# Mutating a minibinder against a cyanobacterial putative endonuclease domain

The binder covers a largely hydrophobic surface formed by a helix, neighboring strands and loops, with charged residues around its rim. This surface belongs to a putative restriction endonuclease domain-containing protein from Cyanophyceae.

Target sequence: MITTVERRYSLDEYRAIEEKAEGRNEYHDGEIVPMPGGSLNHSRIGSNIFAFLKFLLRDSKFEPINSDLRLWIPEYKRGLYPDVMVFDGEPQLNENRSDEVLNPTVIIELLSPSTADYDRKGKFRMYRSISSFCEYLLVEQDEIFI

Starting binder, 68 residues: MAKFLEPLTPEEMEEAEKDAEEYFEEFKRRYKDGNYLSDEELKKRYKSYLALFYLYYKLKKREEREKQ

Modelled complex:
């Protein structure tokens, strides 16, 4: 079999590209994969989930964080942006960077028609490798609105 | 401590459901002031809030067990 040569990026190369990117990209073990842009409905639902959990958990050690923070999964060499993550106490930063975290306890993702089946089994398997990971909540975008 | 969050007992689910119902009644009162949702849309909203209350109760249960 003849394989085509693909540009593979180191984690440091990805970090530099991602810092300057206008949209977000996931990192897949050397491959940089563009994320689709969000819709108004997606943004509203994500914000509503985040705000509601922030209120519910306000007197606990659990901290919800929105989608601005990159999850690093060392076992799979994956950089991802889940819609909402909940941390048990202080988030652990990868390599003392301010923008990569290692240890969510709960991951919440909004399903879209374009990614629904693709995300479910593969992402759960990767998330299971995270020692702190305890719960995966998938939310259809037409269930939580305003 | 188990890796995944412990399921709620029927009694804990009932408590979460009571909280969700109370919150949802407040939500419905606000919507009656000029916004109308179908019964179907209201049911979907309730299910979503209930899922978040279940998550909240599971996390609180985990937190309590860690204090022991």
């Amino acid at each position: 079999m003849i394989t085509t040569v693909e540009r593979r990026y180191s984690l440091d190369e990805y970090r530099a590209i991602e810092e300057k990117a206008e949209g977000r990209n996931e990192y897949h073990d050397g491959e940089i994969v563009p994320m689709p842009g969000g819709s108004l409905n997606h943004s509203r639902i994500g914000s509503n989930i985040f705000a509601f959990l922030k209120f519910l958990l306000r007197d606990s050690k659990f901290e919800p964080i929105n989608s601005d923070l990159r999850l690093w999964i060392p076992e799979y060499k994956r950089g991802l942006y889940p819609d909402v993550m909940v941390f048990d106490g202080e988030p652990q930063l990868n390599e003392n960077r301010s923008d990569e975290v290692l240890n969510p306890t709960v991951i919440i993702e909004l399903l879209s028609p374009s990614t629904a089946d693709y995300d479910r089994k593969g992402k759960f398997r990767m998330y299971r490798s995270i020692s702190s990971f305890c719960e995966y909540l998938l939310v259809e975008q037409d269930e939580i609105f305003i | 401590m188990a890796k995944f969050l412990e399921p709620l007992t029927p009694e804990e689910m009932e408590e979460a459901e009571k909280d969700a119902e109370e919150y949802f009644e407040e939500f419905k009162r606000r919507y009656k002031d000029g916004n109308y949702l179908s019964d179907e849309e209201l049911k979907k909203r309730y299910k979503s809030y209930l899922a978040l209350f279940y998550l909240y109760y599971k996390l609180k249960k985990r937190e309590e067990r860690e204090k022991q």

The binder makes most of its contacts through its second helix and its N-terminal loop. All structures and outcomes here are computed, not measured. Each candidate is compared with the parent sequence, the best design up to that point, and mutations are always in the binder.

## 1. Phe4Tyr + Tyr23His

Binder Phe4, in the N-terminal loop, rests against target Phe124, Arg128, Phe133 and Cys134, while binder Tyr23, in the first helix, meets target Phe52. The pair is predicted to be tolerated, and the parent sequence stays. The new tyrosine keeps only target Phe133 and Cys134, and the histidine still reaches Phe52, suggesting some latitude in ring type.

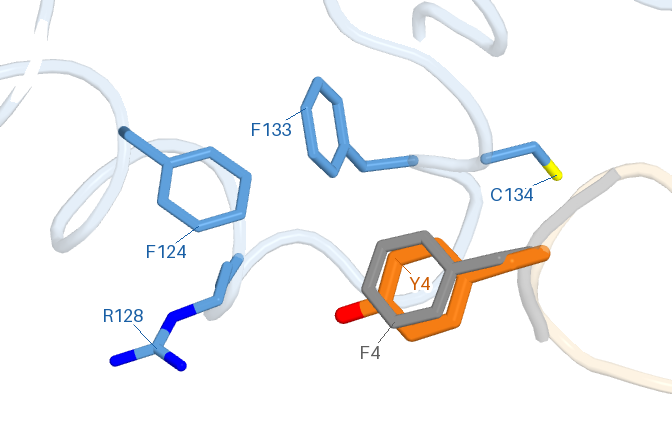
Phe4Tyr beside target Phe124, Arg128, Phe133 and Cys134, with the old side chain gray, the new one orange and target residues blue. The close-ups each come from a single predicted structure, whose polar contacts are dashed; only those that persist from model to model count as bonds in the text.

## 2. Leu5Ala + Tyr49Asp

Binder Leu5 lies against target Cys134 and Glu135, sharing a backbone hydrogen bond with the cysteine. Binder Tyr49, in the second helix, touches target Phe52. This candidate ranks worse and is dropped. Alanine keeps the hydrogen bond but loses Glu135, and aspartate makes no lasting contact. Reduced hydrophobic packing at either position could be responsible.

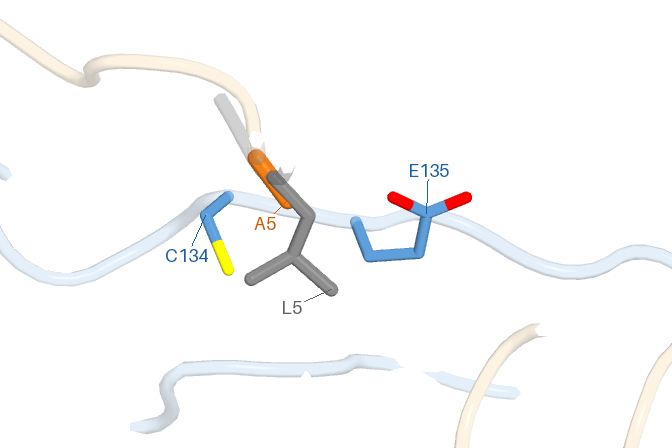
Leu5Ala with target Cys134 and Glu135.

## 3. Ser48Asn + Phe53Met

In the binder's second helix, Ser48 grazes target Glu143, and Phe53 sits against target Phe52 and Leu56. Predicted affinity is higher, making this the parent sequence. Asparagine brushes target Val139, methionine keeps both of the ring's partners, and binder Tyr23 gains target Phe55 and Leu56. Flexible methionine may let the helices settle differently, though neither mutation is tested alone.

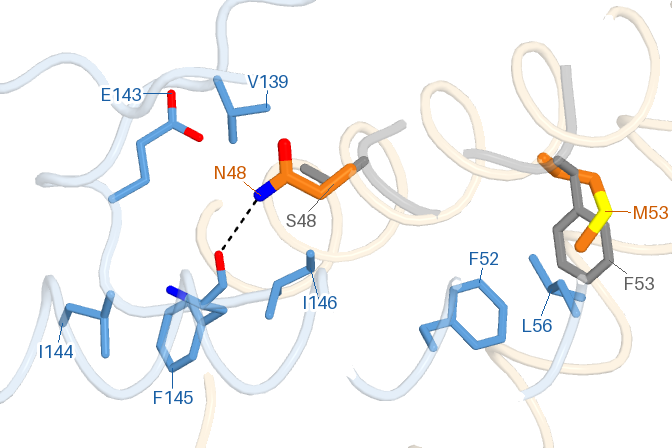
Phe53Met and Ser48Asn near target Phe52, Leu56, Val139 and Glu143.

## 4. Leu37Val + Glu41Thr + Ala51Asp

Binder Leu37, in a loop, and Glu41, in the second helix, have no stable target partners; binder Ala51 just reaches target Leu137. The ranking hardly moves, so the mutations are not kept. Valine and threonine both meet target Ile144, threonine also meets Asp142, and aspartate lies against Leu137. These added contacts bring no evident predicted benefit.

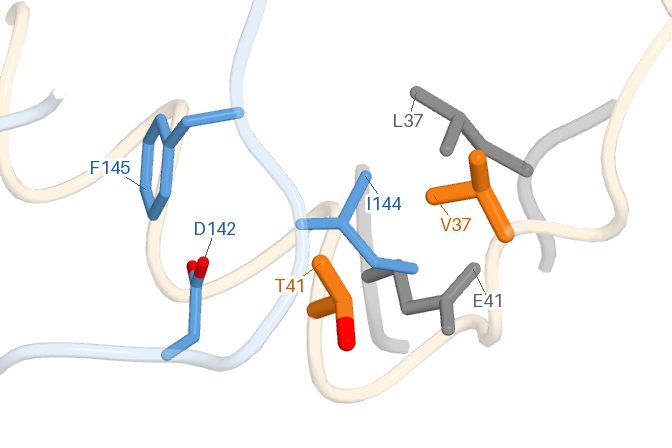
Glu41Thr and Leu37Val with target Asp142, Ile144 and Phe145.

## 5. Tyr23Phe + Lys47Tyr

Binder Tyr23 covers target Phe52, Phe55 and Leu56, while binder Lys47 skims target Glu143. The candidate comes out level in the prediction, leaving the parent sequence in place. Phenylalanine retains all three partners, so the hydroxyl seems dispensable on this nonpolar patch. The new tyrosine finds no steady partner.

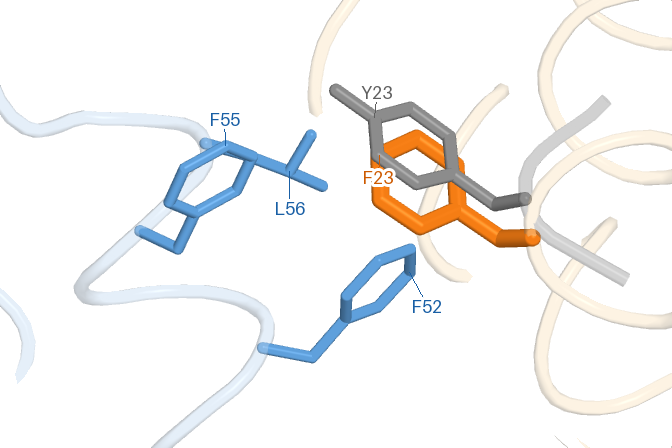
Tyr23Phe with target Phe52, Phe55 and Leu56.

## 6. Phe4Tyr + Leu55Phe

Binder Phe4 occupies its patch around target Phe133, and binder Leu55, in the second helix, nestles against target Leu53 and Val106. Predicted affinity is far lower, and the pair is discarded. Tyrosine again loses target Phe124 and Arg128, while phenylalanine adds Val86. Since Phe4Tyr appears in a tolerated candidate, suspicion falls on Leu55Phe, whose rigid ring may crowd a site suited to leucine.

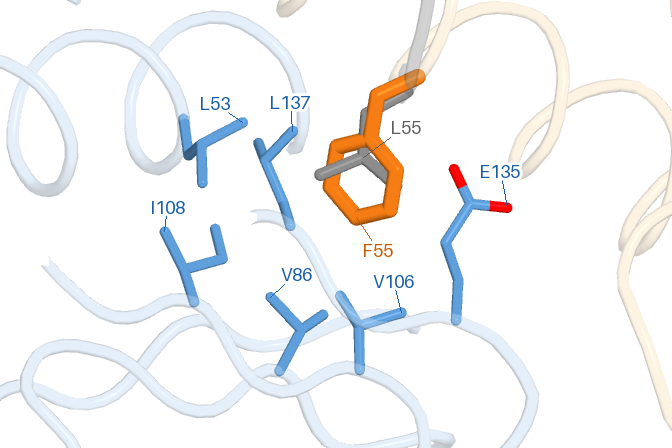
Leu55Phe among target Leu53, Val86, Val106 and their neighbors.

## 7. Glu41Gln + Arg45Ile + Tyr54Ile

None of these second-helix residues holds a target contact in the parent sequence, although Arg45 reaches target Phe145 and Ile146 in the starting design. The combination is predicted to be advantageous and becomes the parent sequence.

Binder Ile45 now leans on target Ile146, glutamine grazes target Glu143, and binder Ile54 remains without a partner. Elsewhere, binder Phe27 gains target Phe145, and binder Ala2 gains target Ser131 and Ser132. Replacing a charge with a branched hydrocarbon plausibly suits the target's nonpolar end, but the three effects cannot be separated.

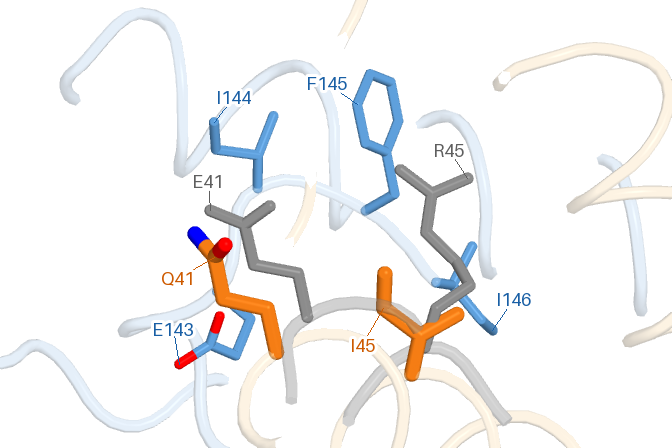
Arg45Ile and Glu41Gln with target Glu143, Ile144, Phe145 and Ile146.

## 8. Ala2Ser + Pro10Lys + Phe27His

Binder Ala2 shares a backbone hydrogen bond with target Ser131 and touches Ser132. In the binder's first helix, Pro10 has no partner and Phe27 meets target Phe145. Predicted affinity is about unchanged, and nothing carries forward. Serine and lysine make no stable contact, while histidine touches target Phe145 and Ile146. New hydrogen bonds from binder Lys3 to the backbone of target Arg128 and Ile130 may offset the lost one.

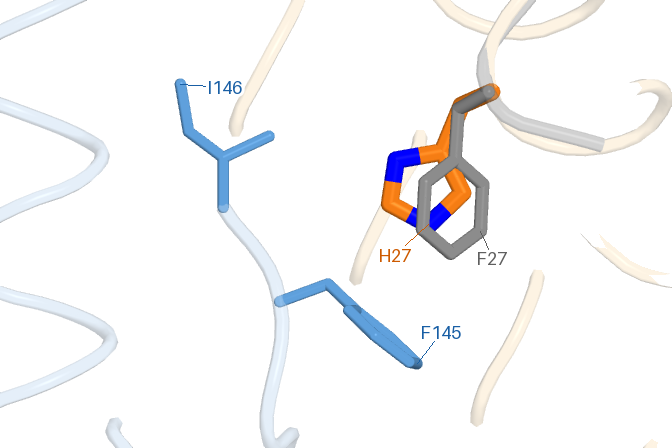
Phe27His with target Phe145 and Ile146.

## 9. Phe4Tyr + Gln41Glu + Met53Leu

Binder Phe4 has its original partners, Gln41 brushes target Glu143, and Met53 contacts target Phe52 and Leu56. By the model, this candidate is about as likely to bind as the parent sequence, which stands. Tyrosine gives up target Phe124 and Arg128, and glutamate has no lasting contact. Leucine preserves methionine's partners, apparently an adequate hydrophobic substitute.

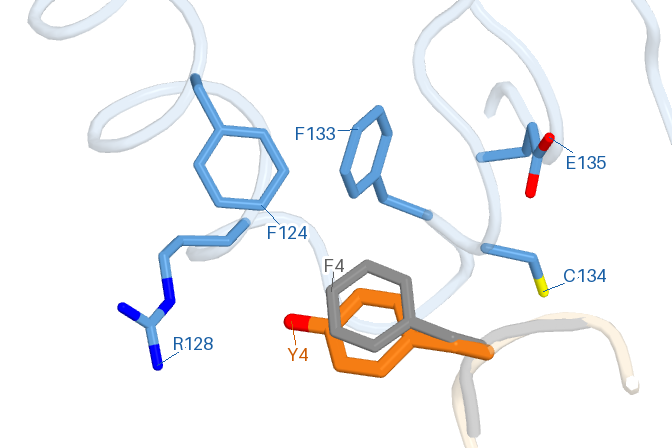
Phe4Tyr with target Phe124, Arg128, Phe133, Cys134 and Glu135.

## 10. Leu5Tyr + Leu52Ile + Leu59Tyr

Binder Leu5 adjoins target Cys134 and Glu135. Along the binder's second helix, Leu52 touches target Ile49, Phe52, Leu53 and Ile146, and Leu59 touches target Leu57 and Phe62. The candidate comes out behind in the prediction and is set aside.

Binder Tyr5 loses Glu135 and the backbone hydrogen bond to Cys134. Isoleucine loses target Ile49 and Ile146, and binder Tyr59 trades target Leu57 for Thr105 and Val106. Leucine's shape probably matters at one or more of these sites.

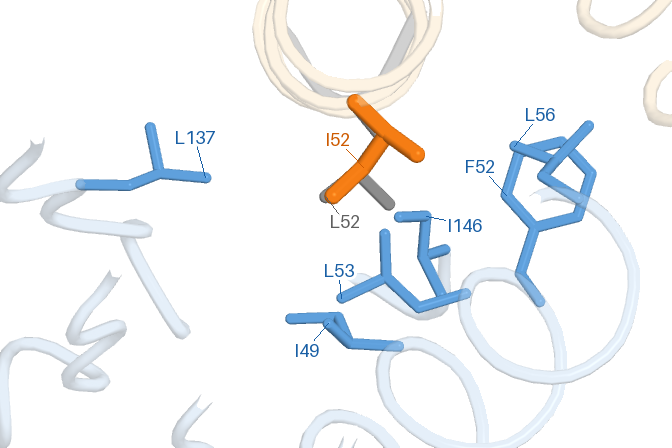
Leu52Ile among target Ile49, Phe52, Leu53, Ile146 and their neighbors.

## 11. Ala2Lys + Leu55Phe

Binder Ala2 lies along target Ser131 and Ser132, and binder Leu55 against target Leu53 and Val106. The model makes this candidate less likely to bind, so it is dropped. Lysine loses alanine's contacts, phenylalanine again adds target Val86, and binder Leu52 slips off target Leu53. Both candidates containing Leu55Phe fall behind, which supports crowding without isolating it as the cause.

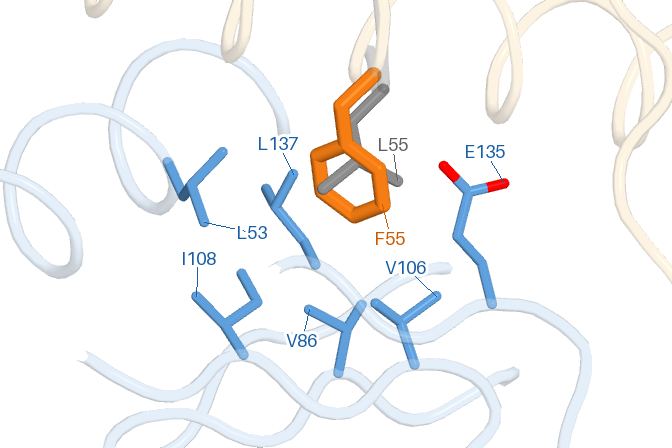
Leu55Phe with target Leu53, Val86, Val106, Ile108, Glu135 and Leu137.

## 12. Ala2Ser + Glu25Gln + Lys47Arg

Of these binder residues, only Ala2 engages the target, at Ser131 and Ser132. The mutations are predicted to be tolerated but are not adopted. None of the new residues holds a contact. Binder Lys3 again bonds to the backbone of target Arg128 and Ile130, suggesting that the N-terminus has alternative ways to attach.

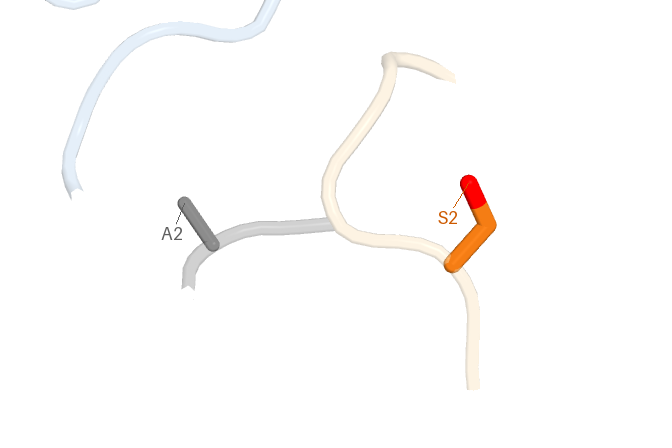
Ala2Ser, with the old binder laid onto the new pose and no target residue close enough to draw.

## 13. Ala2Ser + Lys44Ile + Met53Leu

Binder Lys44 forms a salt bridge with target Asp142 and touches Glu143. Binder Ala2 meets the two target serines, and Met53 meets target Phe52 and Leu56. The candidate ranks alongside the parent sequence, which remains. Serine detaches, leucine keeps methionine's partners, and isoleucine rests against Asp142. The lost salt bridge may contribute little, as is common for ion pairs near water.

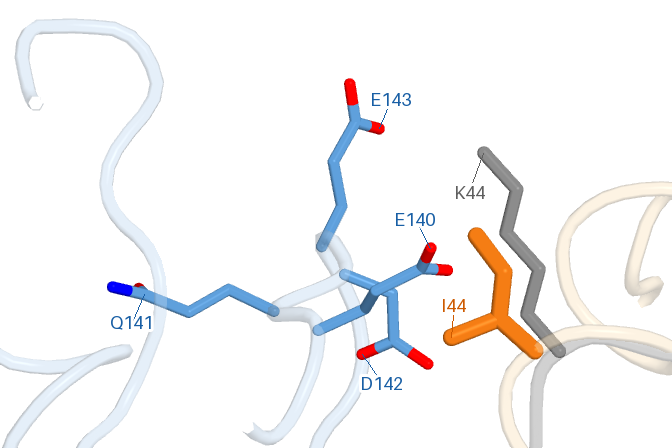
Lys44Ile with target Glu140, Gln141, Asp142 and Glu143.

## 14. Ala2Ser + Ala51Lys

Binder Ala2 contacts target Ser131 and Ser132, while binder Ala51 lightly touches target Leu137. The prediction shows little difference, and the parent sequence is retained. Serine again lets go, while lysine lies along Leu137 and hydrogen-bonds to the backbone of target Leu138. Position 51 has now accepted either charge, so it is probably not tightly buried.

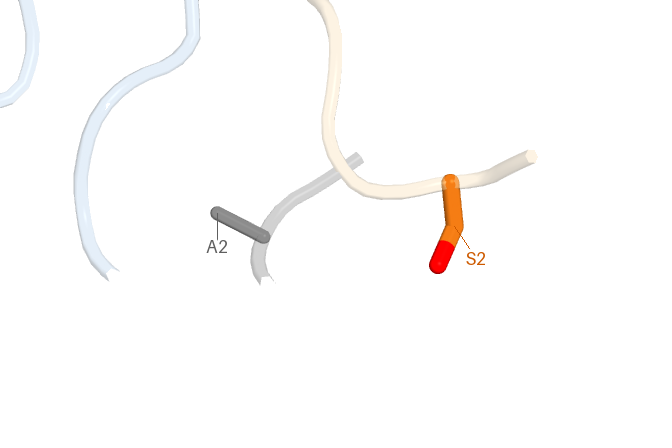
Ala2Ser, with the old binder overlaid on the new pose and no target residue within drawing range.

## 15. Met1Gln + Leu37Ile

Binder Met1 skims target Arg128 and Ser131, and binder Leu37 has no steady partner. Predicted affinity stays about the same, and neither mutation is kept. Neither new residue engages the target, and binder Ala2 loses its contacts, another hint that the tip of the chain matters little.

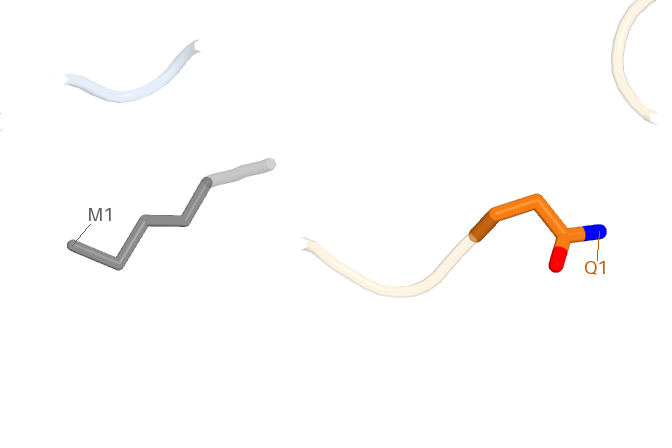
Met1Gln, with the old binder superimposed on the new pose and no target residue near enough to show.

## 16. Phe27Ile + Gln41Met + Leu59Val

Binder Phe27 rests on target Phe145, Gln41 grazes target Glu143, and Leu59 spans target Leu57 and Phe62. Together the mutations are predicted to be damaging, and they are discarded. Isoleucine loses Phe145 and the shorter valine loses Leu57, although methionine gains target Ile144. Lost hydrophobic reach at binder position 27, 59 or both is a plausible cause.

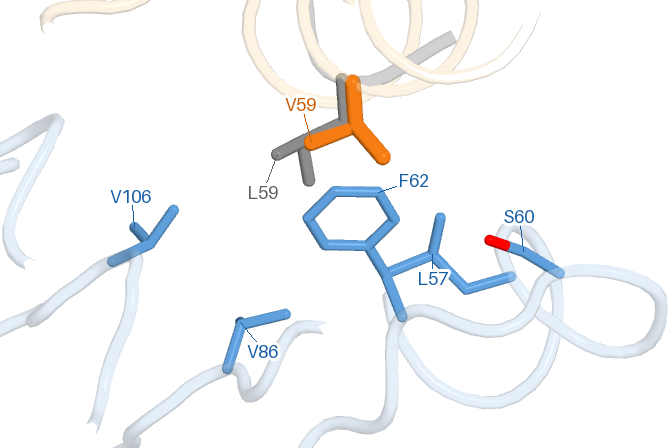
Leu59Val with target Leu57, Ser60, Phe62, Val86 and Val106.

## What the target wants from a binder

Candidate 7 is the best design overall, carrying Glu41Gln + Arg45Ile + Ser48Asn + Phe53Met + Tyr54Ile. It ranks better than the start, and its interface is predicted with confidence.

Final sequence: MAKFLEPLTPEEMEEAEKDAEEYFEEFKRRYKDGNYLSDEQLKKIYKNYLALMILYYKLKKREEREKQ

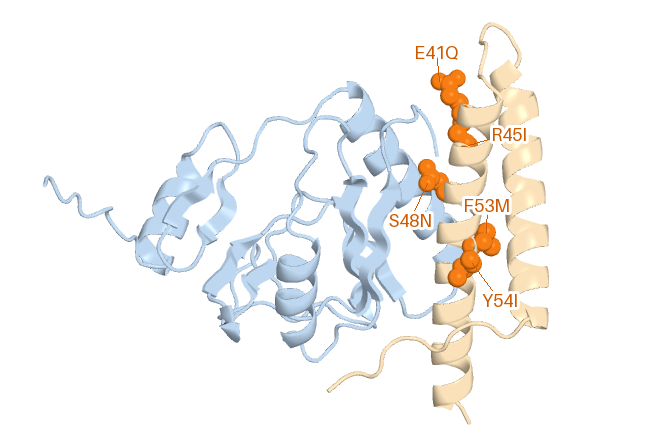
The final complex, with the target pale blue, the binder pale orange and side chains that differ from the start as orange spheres.

The predictions favor a closely fitted hydrophobic face on the binder's second helix: leucines at 52, 55 and 59, tyrosine at 49, and methionine or leucine at 53. These cover the target helix from Ile49 to Leu57 and the adjacent Phe62 and Val106. Binder Ile45, Asn48 and a ring at 27 accommodate target Phe145 and Ile146, while a ring at binder position 23 covers target Phe52. In the binder's N-terminal loop, the favored arrangement is an aromatic residue at 4 and leucine at 5, with its backbone bonded to target Cys134.

Binder Tyr56 and the salt bridges from binder Lys58 and Glu66 to target Glu135 and Lys61 are also present, but their importance is untested. Binder positions 1, 37, 44, 47 and 51 accept the changes tried without predicted gain. The predictions argue most clearly against phenylalanine at binder position 55, and also disfavor combinations that shrink or reshape the other interface leucines or put aspartate at 49.